# Reading an Antibody Interface, Swap by Swap

The target, an IrrE N-terminal-like domain-containing protein from Oerskovia: MSDHRAWLTSAGLDRARSIDEARGIVATRRGRPVDVVDGPLGEGVSGMWLSMPDGEKVIVSSEAALSPRHRQHIIAHELVHILDACDDPTAPPPGPQRRNRYEDPVEHRAESLASELMMSIEATGGVAHRLAGMERYR

The starting antibody Fv: VH: EVQLVESGGGVVQPGGSLRLSCAVSGFTESEYFYHWVRQAPGKGLDWVSLIGTGGNKIYYADSVKGRFTISRDSSKNSLYLQMNSLRTEDTALYYCAKLWIKSSYIFGFPIEIWGQGTMVTVSS VL: DIQMTQSPSSLSASVGDRVTITCRASQSISSFLNWYQQKPGKAPKLLIYVAFFKQSGVPSRFSGSGSGTDFTLTISSLQPEDFATYYCQQAYSAPGTFGPGTKVDIK

Backbone model:
Amino acid sequence: MSDHRAWLTSAGLDRARSIDEARGIVATRRGRPVDVVDGPLGEGVSGMWLSMPDGEKVIVSSEAALSPRHRQHIIAHELVHILDACDDPTAPPPGPQRRNRYEDPVEHRAESLASELMMSIEATGGVAHRLAGMERYR
Amino acid sequence: EVQLVESGGGVVQPGGSLRLSCAVSGFTESEYFYHWVRQAPGKGLDWVSLIGTGGNKIYYADSVKGRFTISRDSSKNSLYLQMNSLRTEDTALYYCAKLWIKSSYIFGFPIEIWGQGTMVTVSS
Amino acid sequence: DIQMTQSPSSLSASVGDRVTITCRASQSISSFLNWYQQKPGKAPKLLIYVAFFKQSGVPSRFSGSGSGTDFTLTISSLQPEDFATYYCQQAYSAPGTFGPGTKVDIK
């Protein structure tokens, strides 16, 4: 089991069948609401996480999301940051998720784990994956 | 609920020093930034300095850089602003304020929680 | 430093009026702009963050718009409790510069 798959299992995310279920699992672990909203974030920013007194806000750039799957990936990236903050509250907060720039090791890790989460969701909940080769996920 | 109470203001001569304190009560999140923001009488808001939770992200406005030092003592849940070489233009009500946003690196994020302010008057 | 301007510097309005306040940054700040309300003798209160989003408890008559360099705070139907000074603040880079304020007075 890769380190990324172990992380998914320890976070309880390996059972998520959709990004919305993943959001719900993260909200439960965070102990606060996690809401996804779309809004213009301007040039070069695809997503961001804001921790507000009334809950966590995951903002997806309405200008940046290219597809429903891309939107889900942007959300997954920010969900990783929220979970990391639960596990290490002294860690510096990350900056906004920017298009075409993953030079920050924290952002690179979040992108890698987000990709792993998206693959897990597709394997668990996707009709196409079920039809195309279910034995690959035993 | 987080509450912020400033103290340490007073009247000093130009060139003097003061140390402002901000007592923080109530704990909500471990990753946050504290600010000092000031407002001269009858004037607008002027950002002064910020410090992050770990004490390693510290920023100053150019007008105070080299003269003011922000610090915190997590054991006393307190924030400080050491002000040296004070000038008449530093006269203002000084607010301690808390930023709620954890996922952005730099200041200027929504300042949700403010103290009542402590007055600093620099006059000869 | 990113310089912020506001227009108008002051205005007089009647209860029920639609009020529009503008804020301009000296360079693009994307949508990273906050709006605050301050009444005399009180600390500022956050109204709008990231140009568009209302803080919890802020009445529906307040709205924000804009991106890049030009931003607007709108009060759709002014109420007696809305007479205050309004500040924008850029949240893009240090120092987090405030605008000079717009005073809204009763006519």
């Amino acid at each position: 089991m890769s380190d990324h798959r172990a992380w998914l299992t320890s976070a309880g995310l390996d059972r998520a069948r959709s990004i919305d279920e993943a959001r719900g699992i993260v909200a439960t672990r965070r102990g606060r609401p996690v809401d996804v909203v779309d809004g213009p974030l301007g040039e070069g920013v695809s997503g961001m996480w804001l921790s507000m007194p009334d809950g966590e806000k995951v903002i997806v750039s309405s200008e940046a999301a290219l597809s429903p799957r891309h939107r889900q990936h942007i959300i997954a990236h920010e969900l990783v940051h929220i979970l990391d903050a639960c596990d290490d509250p002294t860690a510096p907060p990350p900056g906004p998720q920017r298009r075409n720039r993953y030079e920050d090791p924290v952002e690179h890790r979040a992108e890698s784990l987000a990709s792993e989460l998206m693959m897990s969701i597709e394997a668990t909940g996707g009709v196409a994956h079920r039809l195309a080769g279910m034995e690959r996920y035993r | 609920e987080v509450q912020l109470v400033e103290s340490g203001g007073g009247v000093v001569q130009p060139g003097g020093s003061l140390r402002l304190s901000c007592a923080v009560s109530g704990f909500t999140e471990s990753e946050y930034f504290y600010h000092w923001v000031r407002q001269a009488p009858g004037k607008g808001l002027d950002w002064v300095s910020l410090i992050g939770t770990g004490g390693n992200k510290i920023y100053y406005a150019d007008s105070v850089k080299g003269r003011f030092t922000i610090s915190r003592d997590s054991s006393k849940n307190s924030l400080y602003l050491q002000m040296n070489s004070l000038r008449t233009e530093d006269t203002a009500l000084y607010y301690c304020a808390k930023l709620w946003i954890k996922s952005s690196y730099i200041f200027g994020f929504p300042i949700e929680i403010w103290g009542q302010g402590t007055m600093v008057t620099v006059s000869s | 430093d990113i310089q912020m301007t506001q227009s108008p510097s002051s205005l007089s309005a009647s209860v029920g009026d639609r009020v529009t306040i503008t804020c301009r940054a000296s360079q693009s700040i994307s949508s990273f702009l906050n709006w605050y309300q301050q009444k005399p003798g009180k600390a500022p209160k956050l109204l709008i963050y990231v140009a568009f989003f209302k803080q919890s408890g802020v009445p529906s008559r307040f709205s924000g718009s804009g991106s890049g360099t030009d931003f607007t705070l709108t009060i759709s139907s002014l109420q007696p409790e809305d007479f205050a000074t309004y500040y924008c603040q850029q949240a893009y880079s240090a120092p987090g510069t405030f605008g000079p304020g717009t005073k809204v007075d009763i006519k």

The target site includes strands at V37–G39 and M48–M52, strand residues K57 and I59, neighboring loops, and a proline-rich stretch from P89 to R98. Numbering runs sequentially along each chain, and binder residues are marked heavy or light.

All structures and binding outcomes here are computed rather than measured. The baseline is the best design so far, initially the starting Fv, which has no reliably modelled pose.

## Trial 1

What does heavy K102S do in CDR-H3?

Prediction: Affinity holds level. Trading a long cation for a small hydroxyl leaves the pose unresolved.

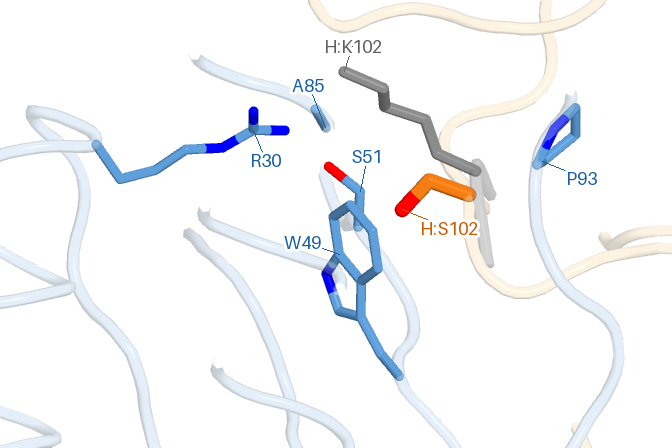
Heavy K102S near target W49, S51 and P93, with the old side chain gray, the new orange and target residues blue. Only one of the repeated predictions is pictured each time, with dashes for its possible hydrogen bonds; the text goes by what most predictions agree on, which may be fewer bonds.

## Trial 2

How does heavy W100I fare in the same loop?

Prediction: The calculation has no clear preference. Neither the indole nor the smaller branched chain yields a dependable pose.

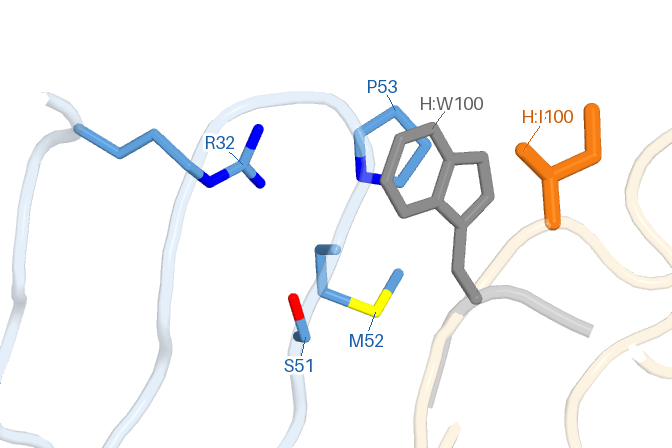
Heavy W100I near target R32, M52 and P53.

## Trial 3

What follows from light Y92G in CDR-L3?

Prediction: Little changes in silico. The ring is gone, and docking remains uncertain.

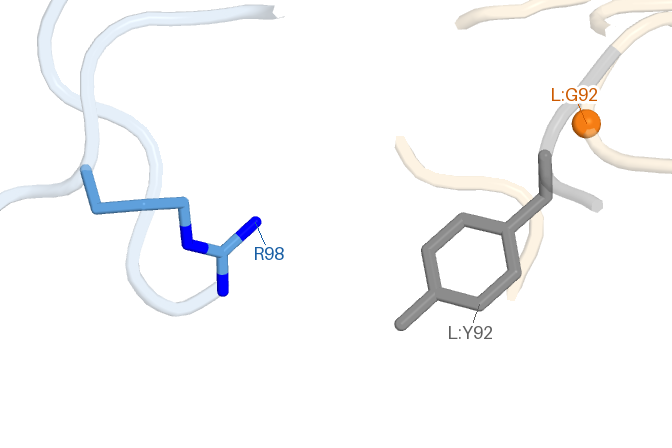
Light Y92G near target R98.

## Trial 4

What about heavy W100I/K102R/Y105S, all in CDR-H3?

Prediction: It ties with the baseline. Contacts do appear: heavy I100 rests on target P53, heavy R102 grazes target W49–S51, P92 and P93, and heavy S105 brushes target P94 and G95. These may be too slight to matter.

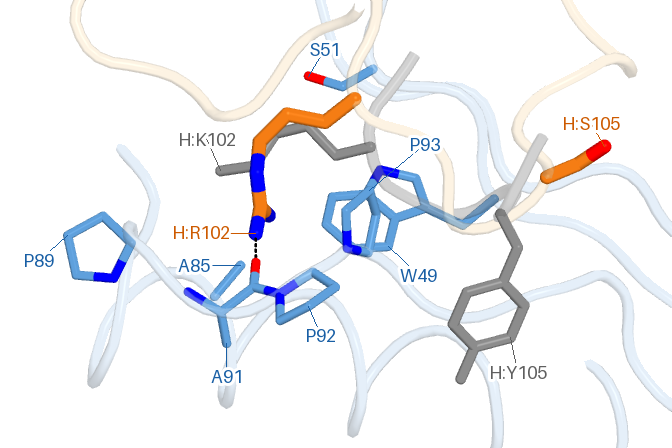
Heavy K102R/Y105S near target W49, S51, P92 and P93.

## Trial 5

How does CDR-H1 respond to heavy F33V?

Prediction: Computed affinity is essentially unchanged. Shrinking this hydrophobic side chain settles no pose.

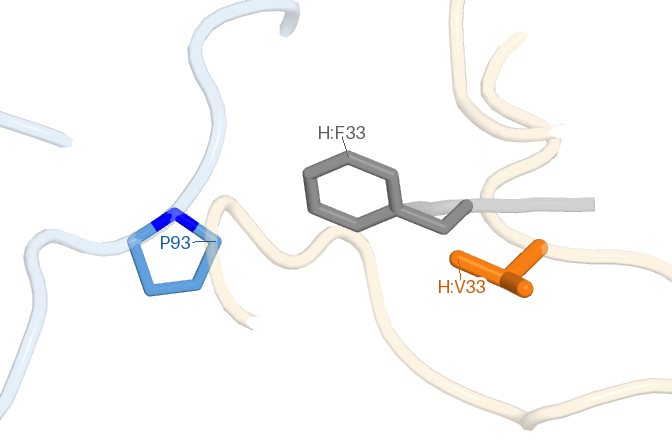
Heavy F33V near target P93.

## Trial 6

What does the framework swap light Y49D bring?

Prediction: It is computed to be unfavorable. A carboxylate may be a poor substitute for an aromatic surface here, but no trustworthy pose confirms that.

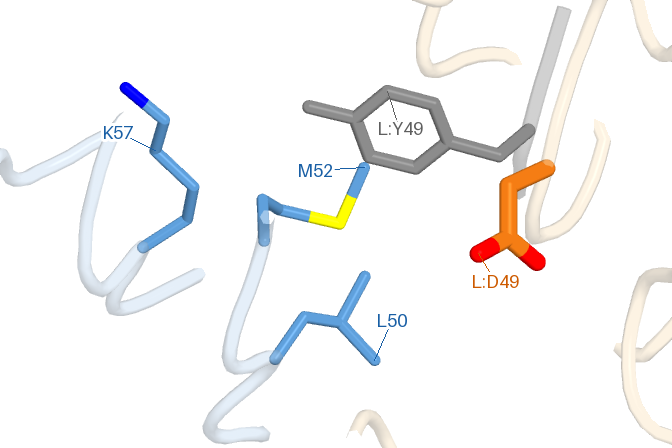
Light Y49D near target L50, M52 and K57.

## Trial 7

What happens with heavy S103L in CDR-H3 and light V50W/S56D in CDR-L2?

Prediction: The set underperforms in silico. It adds bulk and a negative charge, but without a firm pose no culprit emerges.

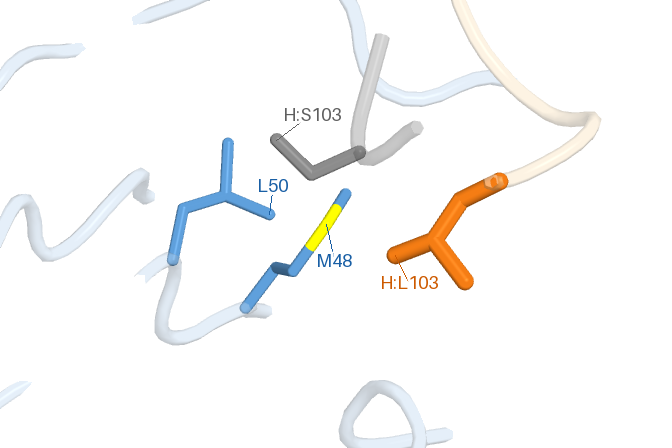
Heavy S103L near target M48 and L50, with the old binder overlaid on the new pose.

## Trial 8

Where does heavy S103E/P110V with light Y49D land?

Prediction: Affinity falls in the model, and the pose stays uncertain. Light Y49D is disfavored alone, so the two CDR-H3 swaps cannot be judged separately.

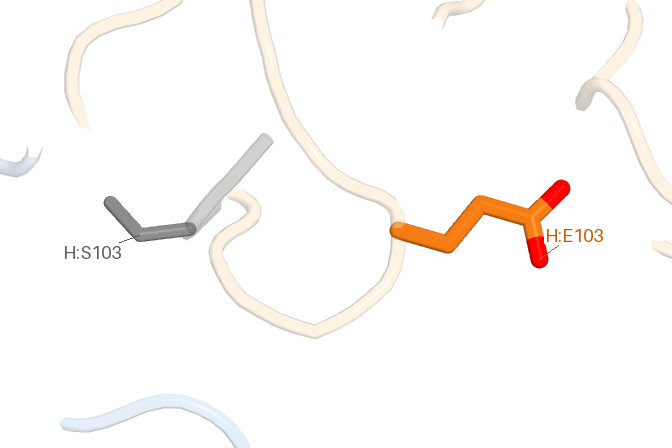
Heavy S103E, with the old binder overlaid on the new pose and no target residue close enough to draw.

## Trial 9

How does heavy Y105F with light S56R/Y92L compare?

Prediction: The calculation finds a draw. Heavy F105 lies against target M48 and P96, light R56 meets target D54, and light L92 finds no consistent partner. These pairings make chemical sense yet bring no clear gain.

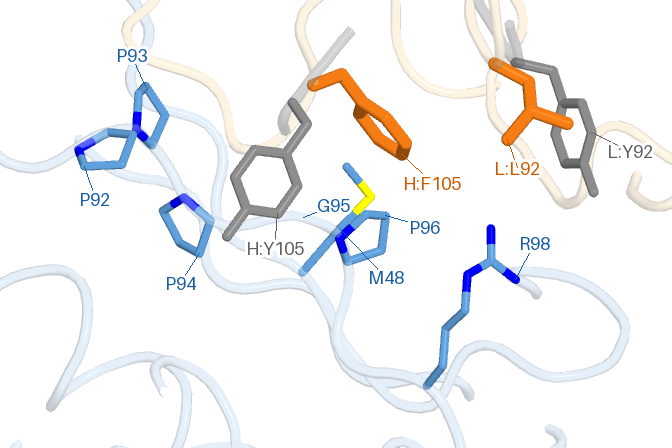
Heavy Y105F and light Y92L near target M48, P96 and R98.

## Trial 10

What comes of heavy F33S with light S30R/F52K, spanning CDR-H1, L1 and L2?

Prediction: The calculation disfavors it. Two rings go and two positive charges arrive, but no credible pose shows which matters.

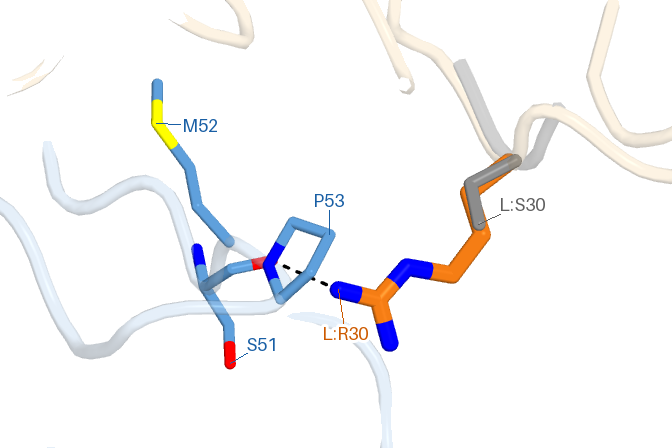
Light S30R near target S51, M52 and P53, with the old binder overlaid on the new pose.

## Trial 11

What does heavy W100D/S103F/P110M do to CDR-H3?

Prediction: Predicted affinity drops. Charge, bulk and backbone freedom change together, and docking is too uncertain to explain the loss.

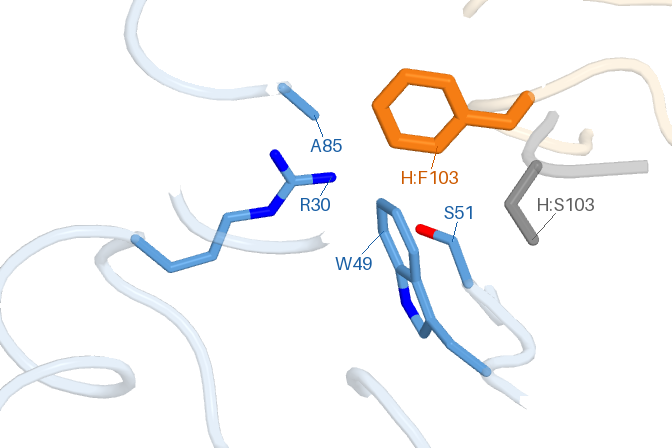
Heavy S103F near target R30, W49 and S51, with the old binder overlaid on the new pose.

## Trial 12

And heavy E31Y/W100Y/I101E, across CDR-H1 and H3?

Prediction: It outperforms in silico and becomes the baseline. A defined pose emerges. Heavy Y31 lies along target T90–P93 and forms a backbone-to-backbone hydrogen bond with target P89. Heavy Y100 covers target M52 and P53, while heavy E101 touches target S51.

Aromatic faces pair well with proline rings, which may explain the gain, though no swap is isolated.

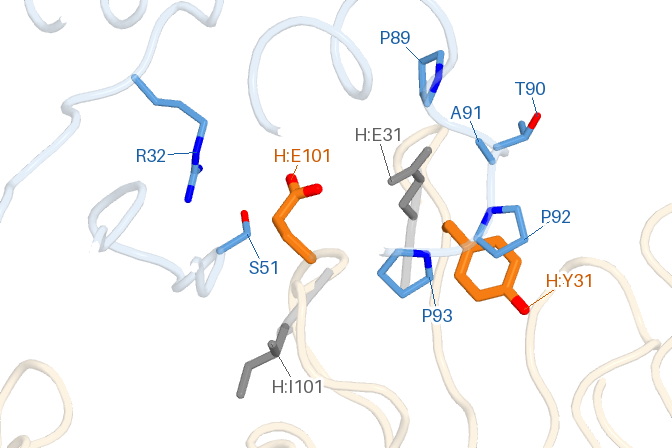
Heavy E31Y/I101E near target S51 and P89–P93.

## Trial 13

What is the effect of light F52W in CDR-L2?

Prediction: Predicted affinity rises, and the swap joins the baseline. The phenylalanine touches target G39 and P40. Tryptophan keeps both, reaches target V37 and I59, and hydrogen-bonds to the target P40 backbone. Its broader ring and NH donor probably suit this mix of nonpolar surface and exposed backbone.

Elsewhere, light S31 gains a hydrogen bond to the target G42 backbone, light F32 meets target P96, and light V50 meets target M48.

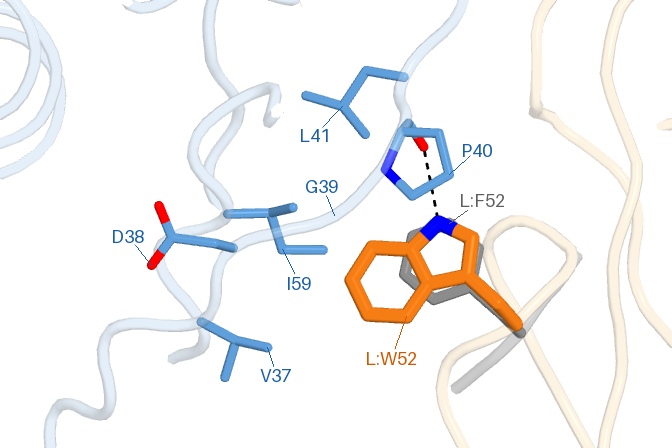
Light F52W near target V37, G39, P40 and I59.

## Trial 14

How does heavy S103A/S104A with light W52M perform?

Prediction: It is computed to be strongly unfavorable. Heavy S104 loses its hydrogen bonds to the backbone of target W49 and G95, and the alanine contacts only target P93. Heavy 103, already a marginal contact, now merely skims target L50. Light M52 grazes target D38 and P40, giving up tryptophan's packing and hydrogen bond.

Hydrogen bonds from heavy K102 to target P89 and light S31 to target G42 also vanish, as does light F32's contact with target P96. Both loops probably contribute to the loss, in unknown shares.

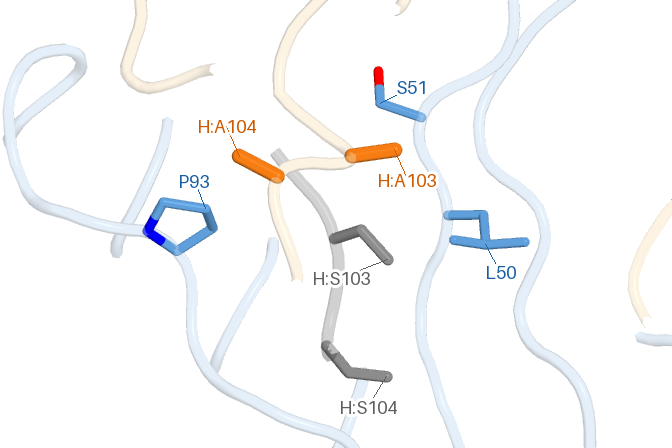
Heavy S103A/S104A near target L50, S51 and P93, with the old binder overlaid on the new pose.

## Trial 15

What about heavy I106R in CDR-H3 with light S30D/F53L in CDR-L1 and L2?

Prediction: The calculation favors it, and all three swaps carry forward. Light S30 only brushes target L41–E43, whereas the aspartate sits against target G42 and forms a salt bridge with target R98. Light L53 keeps the phenylalanine's contacts with target V37 and I59 but drops K57. Heavy 106 has no persistent contact either way.

The light S31 bond to target G42 and the light V50 contact with target M48 disappear. The new charge pair plausibly outweighs these losses, but it is not tested alone.

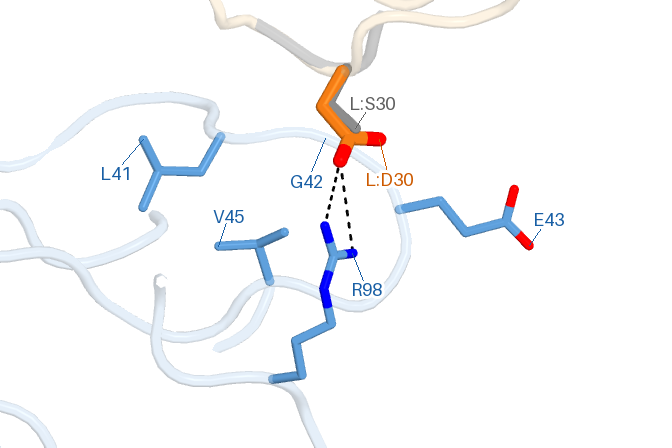
Light S30D near target G42, E43 and R98.

## Trial 16

What does heavy P110R do in CDR-H3?

Prediction: It underperforms the baseline in silico. Proline rests on target M52, and arginine touches both M52 and L50. The wider contact may be offset by placing charge against nonpolar side chains, or by losing proline's restraint on the loop.

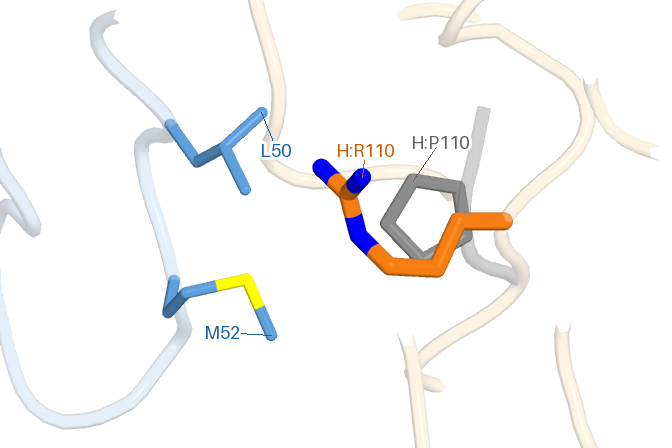
Heavy P110R near target L50 and M52.

## Trial 17

How does heavy T53R/K102Y with light S31A fare?

Prediction: Computed affinity stays about level, so the baseline stands. In CDR-H2, heavy R53 skims target T90, where threonine has no stable contact. Heavy Y102 trades lysine's hydrogen bond to the target A91 backbone for one to target W49, and extends its packing from target P93 to P94 and G95.

Light A31 loses serine's hydrogen bond to target P40 but keeps the packing and backbone bond with target L41. Light V50 regains target M48. Gains and losses may cancel.

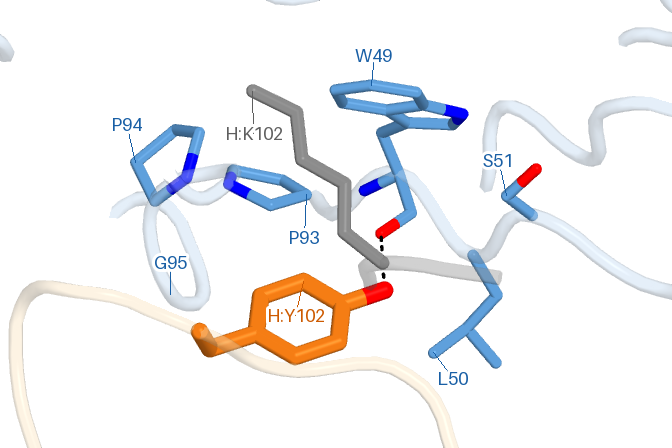
Heavy K102Y near target W49 and P93–G95, with the old binder overlaid on the new pose.

## What the target wants

The best design comes from trial 15 and carries heavy E31Y/W100Y/I101E/I106R and light S30D/F52W/F53L. It far outperforms the start in silico, with moderate confidence in its modelled interface.

Its sequence: VH: EVQLVESGGGVVQPGGSLRLSCAVSGFTESYYFYHWVRQAPGKGLDWVSLIGTGGNKIYYADSVKGRFTISRDSSKNSLYLQMNSLRTEDTALYYCAKLYEKSSYRFGFPIEIWGQGTMVTVSS VL: DIQMTQSPSSLSASVGDRVTITCRASQSIDSFLNWYQQKPGKAPKLLIYVAWLKQSGVPSRFSGSGSGTDFTLTISSLQPEDFATYYCQQAYSAPGTFGPGTKVDIK

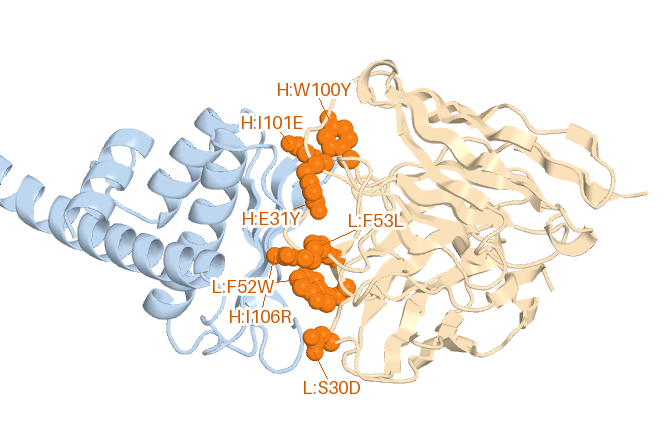
The final complex, with the target pale blue, the binder pale orange and side chains that differ from the start as orange spheres.

The predictions favor aromatic faces against the target's prolines and methionines: heavy Y31 on P92 and P93, heavy Y100 on M52 and P53, heavy Y105 and light F32 on P96, and light Y49 on L50 and M52. The clearest single gain is tryptophan at light 52, which covers target V37–P40 and I59 and hydrogen-bonds to the backbone. Nonpolar light V50 and L53 share that patch.

Among polar contacts, the favored design pairs an acid at light 30 with target R98. Light S31 and heavy K102 bond to target backbone, though both can be replaced within a set of swaps at no clear cost.

The calculations argue against aspartate at light 49 and arginine in place of heavy P110. More tentatively, since these changes occur only in groups, they favor keeping the serines at heavy 103 and 104 and avoiding a flexible, ringless side chain at light 52.